The site on this mRNA interferase combines exposed aliphatic and aromatic side chains with acidic and basic ones. A binder has to cover the nonpolar surface without burying unpaired charges. Here, an 82-residue, three-helix minibinder was varied by scripted substitutions, and each mutant was compared with the parent, the best design up to that point. All structures and effects were computed, and none was measured experimentally.

Target sequence: MMNYKQFEIYQVNLNPTVGSEQRGIRPCVFIQSNIVSHLGHTTLVIPFTSKKTDKLYPYEVLVSASKDNGLSVDSKLKCNHIRVIDKQRVKEKIGILESKYWDQIFVALEAILDRWGNFR

Starting binder: SEEREEAEEFIPFLEERYEQLEILRELIEDFEAEGLSEKQRKLVERMKRKLEALKREIEDLLERIAAADEEEQIEIMDEAMS

Predicted structure:
């Protein structure tokens, strides 16, 4: 079984999806801790999007494309779309998210905890 | 009516929100098991307080909604969103 490391970036098949969930094969950063990531059949990911990078909500992180992270274009992490996925959805590794973004992810995750989020 | 349609959507929204909070709680517990820097510890403590408060509020809302008629459900939603 593949040994996925926290903050590694893989292409992940997100189909099928429901509602406003992100779709398709997309880069995703692995966020589950390394201590538990080898356990079970599922893991935690946050997907990237290259769309609308000129608008950044508090629960999003802007990431510049680089040789290290393997993104082809500047993209944003949509931390409000954190998901549990089956490891069978995981395709090839494309890179590793640089450490300068790690704290920003946690700040963005905290922003999800604002009362009621996006209901209205 | 628009209010009834909103109230009907509020329950699945609360349930989805609750599931998201459980995902975040699991992530936080994993990070605590790995060990936290001082900056991470302060952030995690703040996140845990917000998470627990929001979970309790959702649990209370779902309990109240389960006991309420349609008009009362609209009132519960309006109060929560104000």

Substitutions always refer to the binder, and target residues are identified as such.

## Mutant 1: Phe31Leu and Glu57Arg

Phe31, in helix 1, lay against target Gln6 and Phe106, while Glu57, in helix 2, paired with target Arg115 and touched Trp116. Predicted binding was much stronger, and this mutant became the parent. Leu31 retained the Phe106 contact, and Arg57 hydrogen-bonded to the backbone of target Gly117 and rested on Phe119. Neighbouring contacts also changed, suggesting a better fit around the target's C-terminal segment.

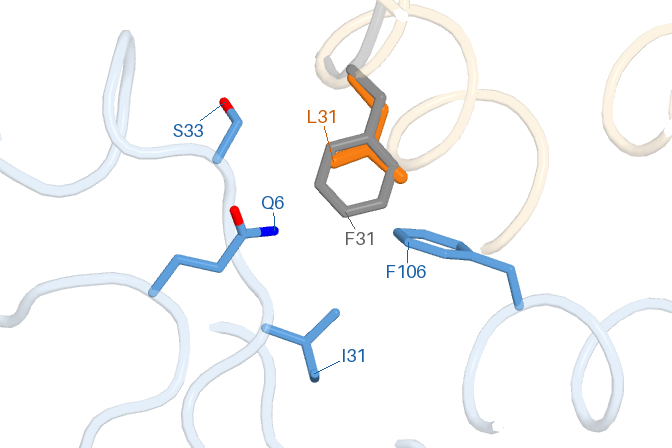
Phe31Leu near target Gln6, Ile31, Ser33 and Phe106, with the old side chain gray, the new one orange and target residues blue. In every panel, a dashed line is a polar contact in that particular model; only those that persist from model to model count as bonds in the text.

## Mutant 2: Phe13Leu and Leu14Met

Both original helix 1 residues contacted target Phe119. The pair was predicted to weaken binding greatly. No reliable pose emerged, so this patch may depend on side-chain shape as well as hydrophobicity.

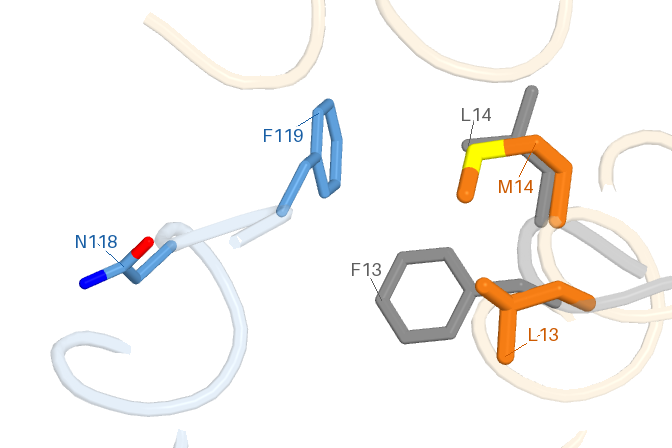
Phe13Leu and Leu14Met overlaid on the parent's pose, beside target Asn118 and Phe119.

## Mutant 3: Leu24Lys and Leu54Gln

Leu24, in helix 1, touched target Leu109, Leu113 and Trp116, and Leu54, in helix 2, touched target Trp116, Gly117 and Phe119. The predicted effect was strongly negative. The binder could not be placed with confidence, probably because polar groups had replaced two well-fitted leucines.

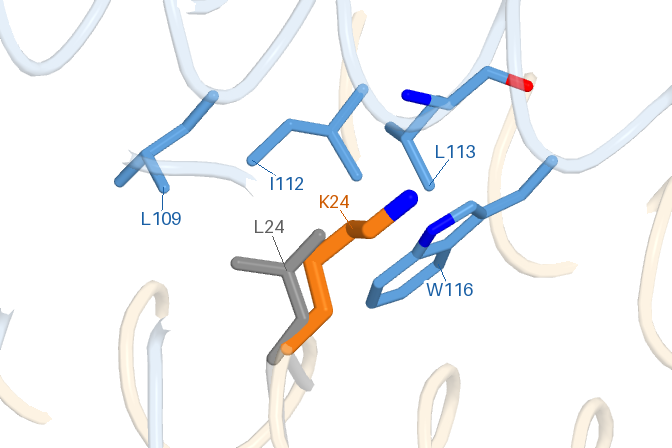
Leu24Lys overlaid on the parent's pose, near target Leu109, Leu113 and Trp116.

## Mutant 4: Leu31Asp and Met47Gln

Leu31 met target Phe106, while Met47, in helix 2, spanned target Leu109, Glu110 and Leu113. Predicted binding was far weaker, and the pose was uncertain. Both replacements would be costly to strip of water against a largely nonpolar surface.

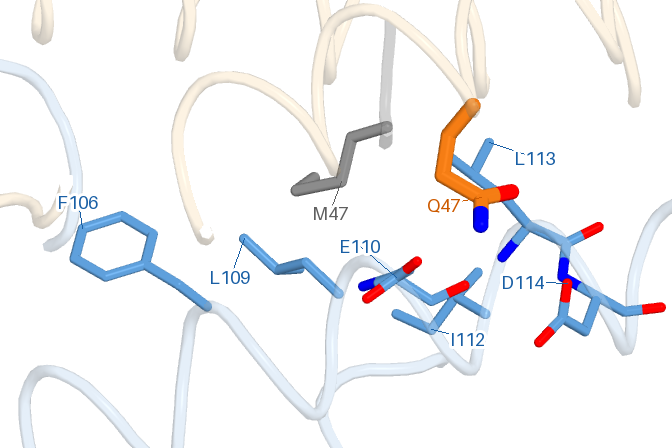
Met47Gln overlaid on the parent's pose, near target Leu109, Glu110 and Leu113.

## Mutant 5: Asp30Glu and Arg46Asp

Asp30, in helix 1, touched target Ser33, and Arg46, in helix 2, formed a salt bridge with target Glu110. These substitutions were predicted to weaken binding sharply. No dependable complex was obtained. Repulsion between Asp46 and Glu110 was a plausible cause, although Glu30 may have contributed.

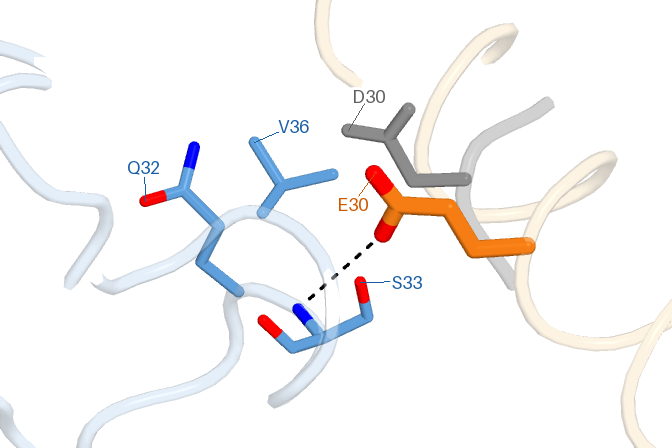
Asp30Glu near target Gln32, Ser33 and Val36.

## Mutant 6: Gln20Asn and Leu31Phe

Gln20, in helix 1, rested on target Trp116, and Leu31 on target Phe106. Predicted binding was essentially unchanged, and the parent was kept. Asn20 still reached Trp116, and Phe31 regained target Gln6. Since restoring phenylalanine appeared to cost little, Glu57Arg may have supplied most of the gain in mutant 1, though it was never tested alone.

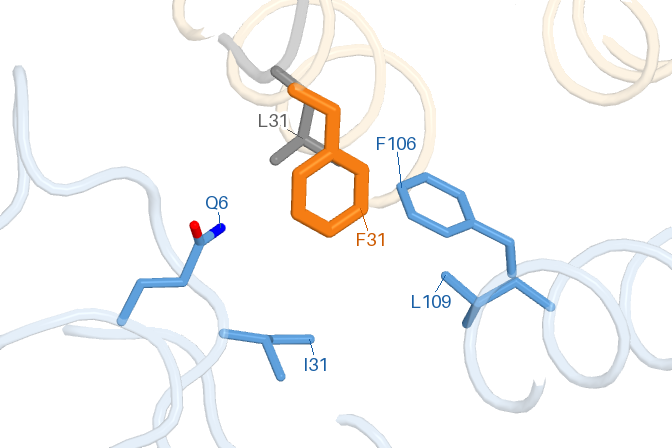
Leu31Phe near target Gln6, Ile31, Phe106 and Leu109.

## Mutant 7: Leu43Tyr and Ala80Gly

Leu43, in helix 2, contacted target Phe106, Val107 and Glu110, whereas Ala80, in helix 3, only grazed target Phe119. The predicted effect was heavily negative, with no trustworthy pose. Tyrosine may have fitted poorly, and glycine may have loosened helix 3.

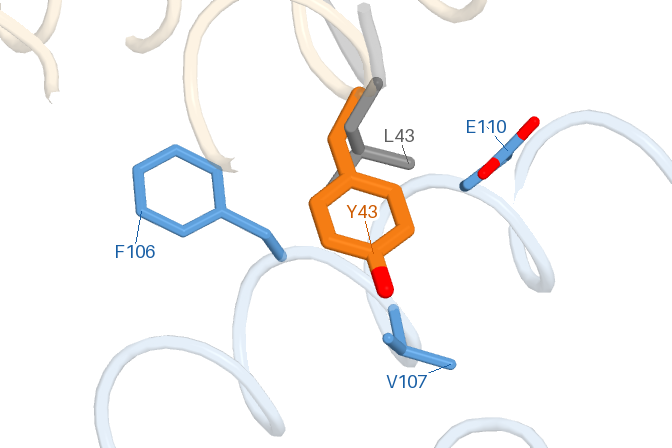
Leu43Tyr near target Phe106, Val107 and Glu110.

## Mutant 8: Leu27Glu and Leu43Pro

Leu27, in helix 1, lay against target Ile31 and Leu44, and Leu43 against target Phe106, Val107 and Glu110. Much weaker binding was predicted, and no convincing placement was found. Glutamate would bring charge into a hydrophobic patch, and proline would probably distort helix 2.

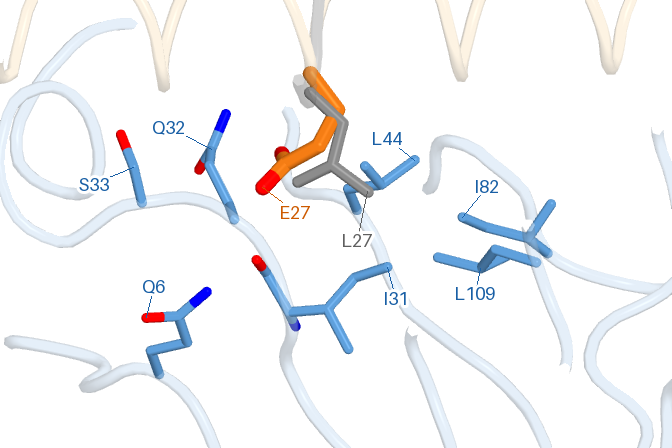
Leu27Glu near target Ile31, Leu44, Ile82 and Leu109.

## Mutant 9: Leu14Glu and Leu24Ile

Leu14 touched target Phe119, and Leu24 touched target Leu109, Leu113 and Trp116. Predicted binding was considerably weaker. The pose was unresolved, perhaps owing to a charge beside Phe119 or to isoleucine's different branching.

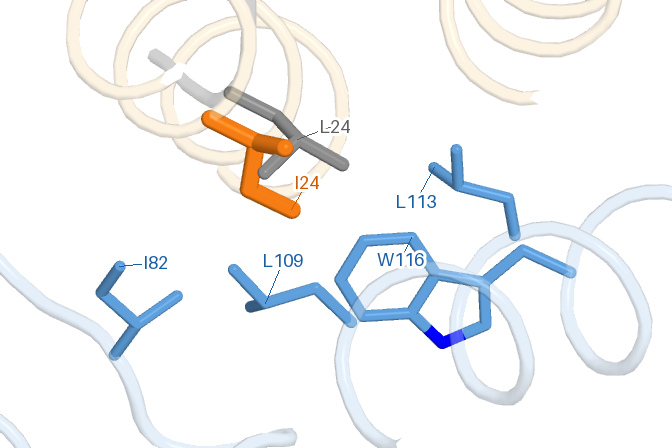
Leu24Ile near target Ile82, Leu109, Leu113 and Trp116.

## Mutant 10: Arg17Trp and Ser82Thr

Arg17, in helix 1, lay on target Trp116 and hydrogen-bonded to its backbone, while the terminal Ser82 brushed target Arg120. The predicted effect was negative. Trp17 contacted target Arg115 and Trp116 but bonded to the Ile112 backbone instead, and Thr82 made no lasting contact. The binder shifted, drawing Gln20 and Leu21 off Trp116, possibly because arginine no longer anchored it.

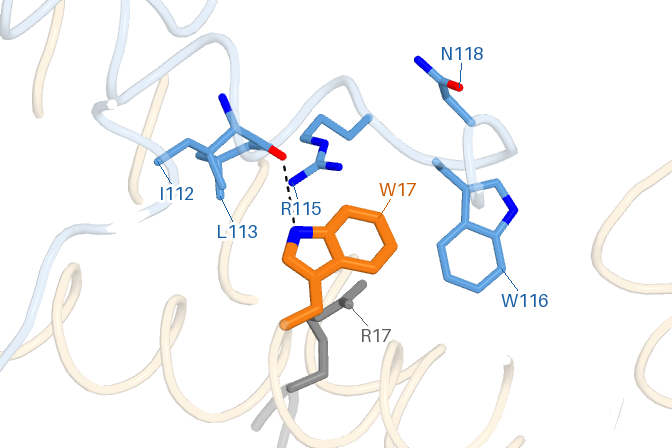
Arg17Trp near target Ile112, Arg115 and Trp116.

## Mutant 11: Ala7Val and Ser37Thr

Neither Ala7, in helix 1, nor Ser37, in the following loop, had a persistent target contact. The pair was predicted to strengthen binding and was carried forward. The new residues also stayed off the interface, but Ile23 reached target Ile82, Glu26 reached target Leu44, and Leu27 moved from Leu44 to target Ile46. The effect was presumably indirect, and the contacts did not reveal its origin.

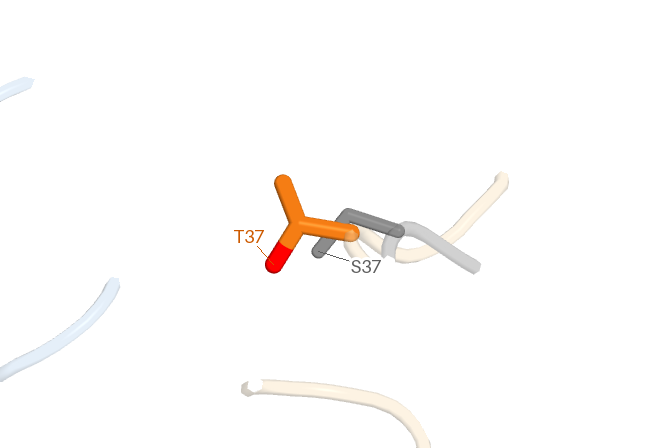
Ser37Thr, with no target residue close enough to be drawn.

## Mutant 12: Phe10Val and Lys50Arg

Phe10, in helix 1, contacted target Phe119, and Lys50, in helix 2, formed salt bridges with target Glu110 and Asp114. Predicted binding was far weaker, without a credible pose. Arginine preserved the charge, so the lost aromatic ring was one likely cause, but a poor fit at position 50 remained possible.

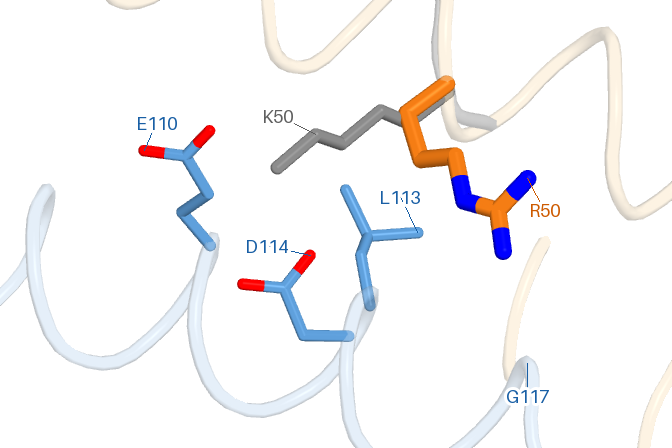
Lys50Arg overlaid on the parent's pose, near target Glu110, Leu113 and Asp114.

## Mutant 13: Leu24Phe and Leu43Tyr

Leu24 sat among target Leu109, Leu113 and Trp116, and Leu43 met target Phe106, Val107 and Glu110. Weaker binding was predicted. Phe24 added target Ile112, but Tyr43 lost Glu110, and Phe10, Ile23 and Leu27 each lost a hydrophobic partner. The larger rings may have kept the helices from seating closely.

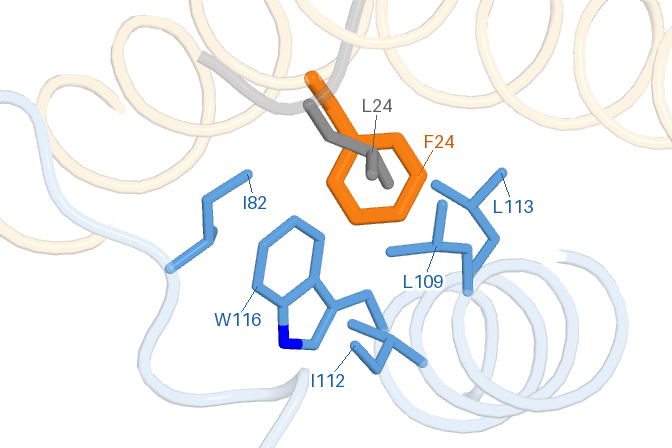
Leu24Phe near target Leu109, Ile112, Leu113 and Trp116.

## Mutant 14: Leu31Arg and Arg46His

In this parent, Leu31 touched target Phe7, Ile31 and Phe106, and Arg46 paired with target Glu110. The predicted effect was markedly negative. Arg31 kept only Phe106, and His46 offered Glu110 a hydrogen bond in place of the salt bridge. Charge had apparently been added where it was unsuitable and removed where it was useful.

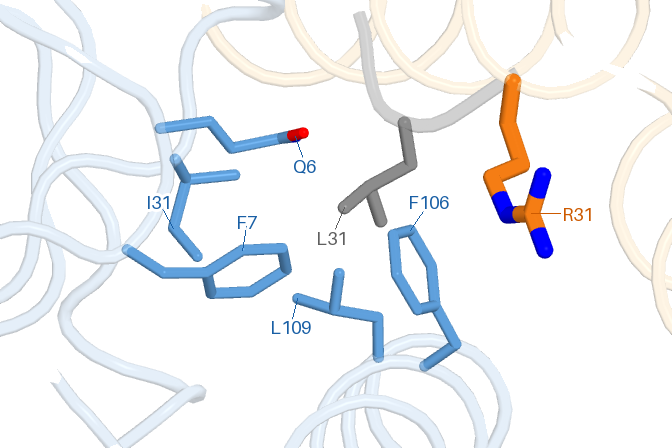
Leu31Arg near target Phe7, Ile31 and Phe106.

## Mutant 15: Arg4Met and Leu43Ile

Arg4, in helix 1, had no stable target contact, while Leu43 touched target Phe106, Val107 and Glu110. Predicted binding was stronger, and this mutant became the parent. Met4 remained off the interface, Ile43 kept Phe106 and Glu110, and Lys50 shifted its packing from Glu110 to target Leu113. A compact aliphatic residue seemed to suit position 43, but these small changes did not clearly explain the gain.

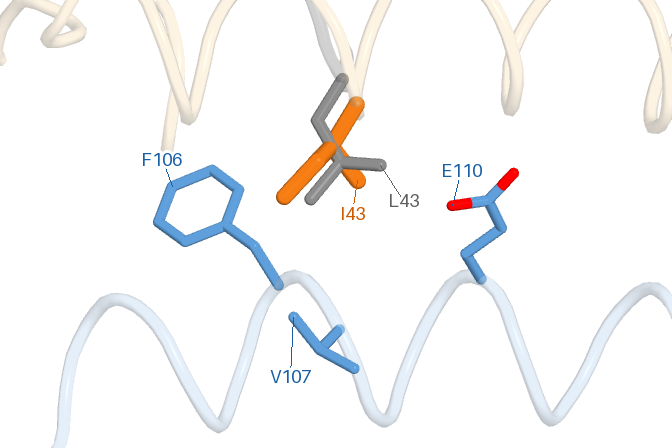
Leu43Ile near target Phe106, Val107 and Glu110.

## Mutant 16: Arg17Val and Arg46Asn

Arg17 bonded to the backbone of target Trp116, and Arg46 paired with target Glu110. Their replacement was predicted to weaken binding. Val17 still touched Trp116 but lacked the hydrogen bond, and Asn46 scarcely reached Glu110. Both positions probably benefited from arginine's length and polar tip.

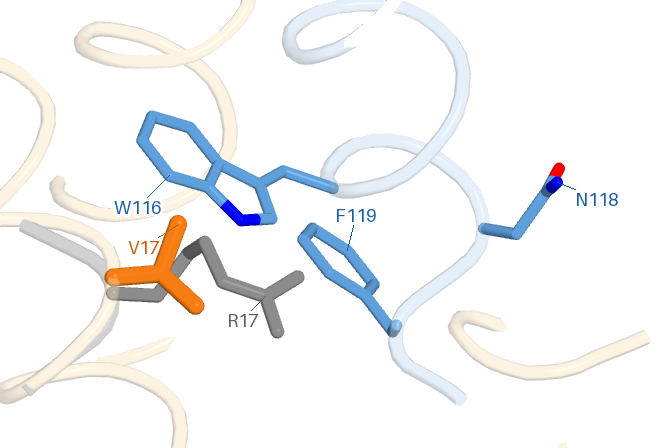
Arg17Val near target Trp116, Asn118 and Phe119.

## Mutant 17: Glu34Asp and Met47Phe

Glu34, in helix 1, touched target Gln6 and hydrogen-bonded to Ser33 and Asn34, while Met47 spanned target Leu109, Glu110 and Leu113. Predicted binding was much weaker. Asp34 lost the hydrogen bonds, probably because it was too short. Phe47 kept the same partners, although its bulk may have contributed to contact losses along helix 1.

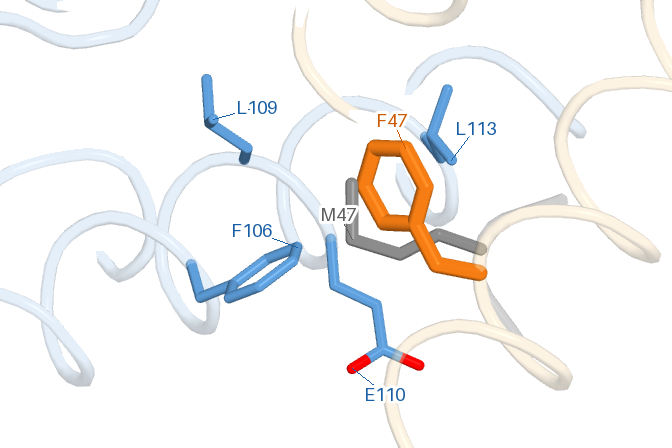
Met47Phe near target Phe106, Leu109, Glu110 and Leu113.

## Final design and site preferences

The best design was mutant 15, carrying Arg4Met, Ala7Val, Phe31Leu, Ser37Thr, Leu43Ile and Glu57Arg. Its interface was modelled with confidence, and its predicted binding was much stronger than that of the starting binder.

Final binder: SEEMEEVEEFIPFLEERYEQLEILRELIEDLEAEGLTEKQRKIVERMKRKLEALKRRIEDLLERIAAADEEEQIEIMDEAMS

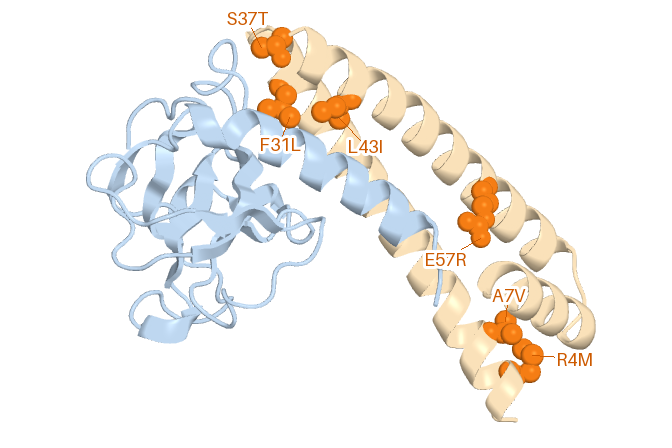
The final complex, with the target pale blue, the binder pale orange and side chains that differ from the start as orange spheres.

Because substitutions came in pairs, preferences at single positions remained inferences. The predictions favored a hydrophobic centre, with binder Leu24, Leu27 and Met47 covering target Ile31, Leu109 and Leu113. Beside target Phe106, they favored leucine or phenylalanine at binder position 31 and isoleucine or leucine at 43. Binder Phe10, Phe13, Leu14 and Leu54 supplied nonpolar cover for target Phe119, with Leu24 and Leu54 also meeting Trp116.

Around this centre, the predictions favored long polar side chains: binder Arg46 and Lys50 opposite the acidic patch of target Glu110 and Asp114, Arg17 and Arg57 reaching the backbone of target Trp116 and Gly117, and Glu34 bonding to target Ser33 and Asn34. They disfavored polar or charged residues in the hydrophobic centre, aromatic rings at binder positions 24, 43 and 47, shorter residues at 17, 34 and 46, and proline or glycine within the helices.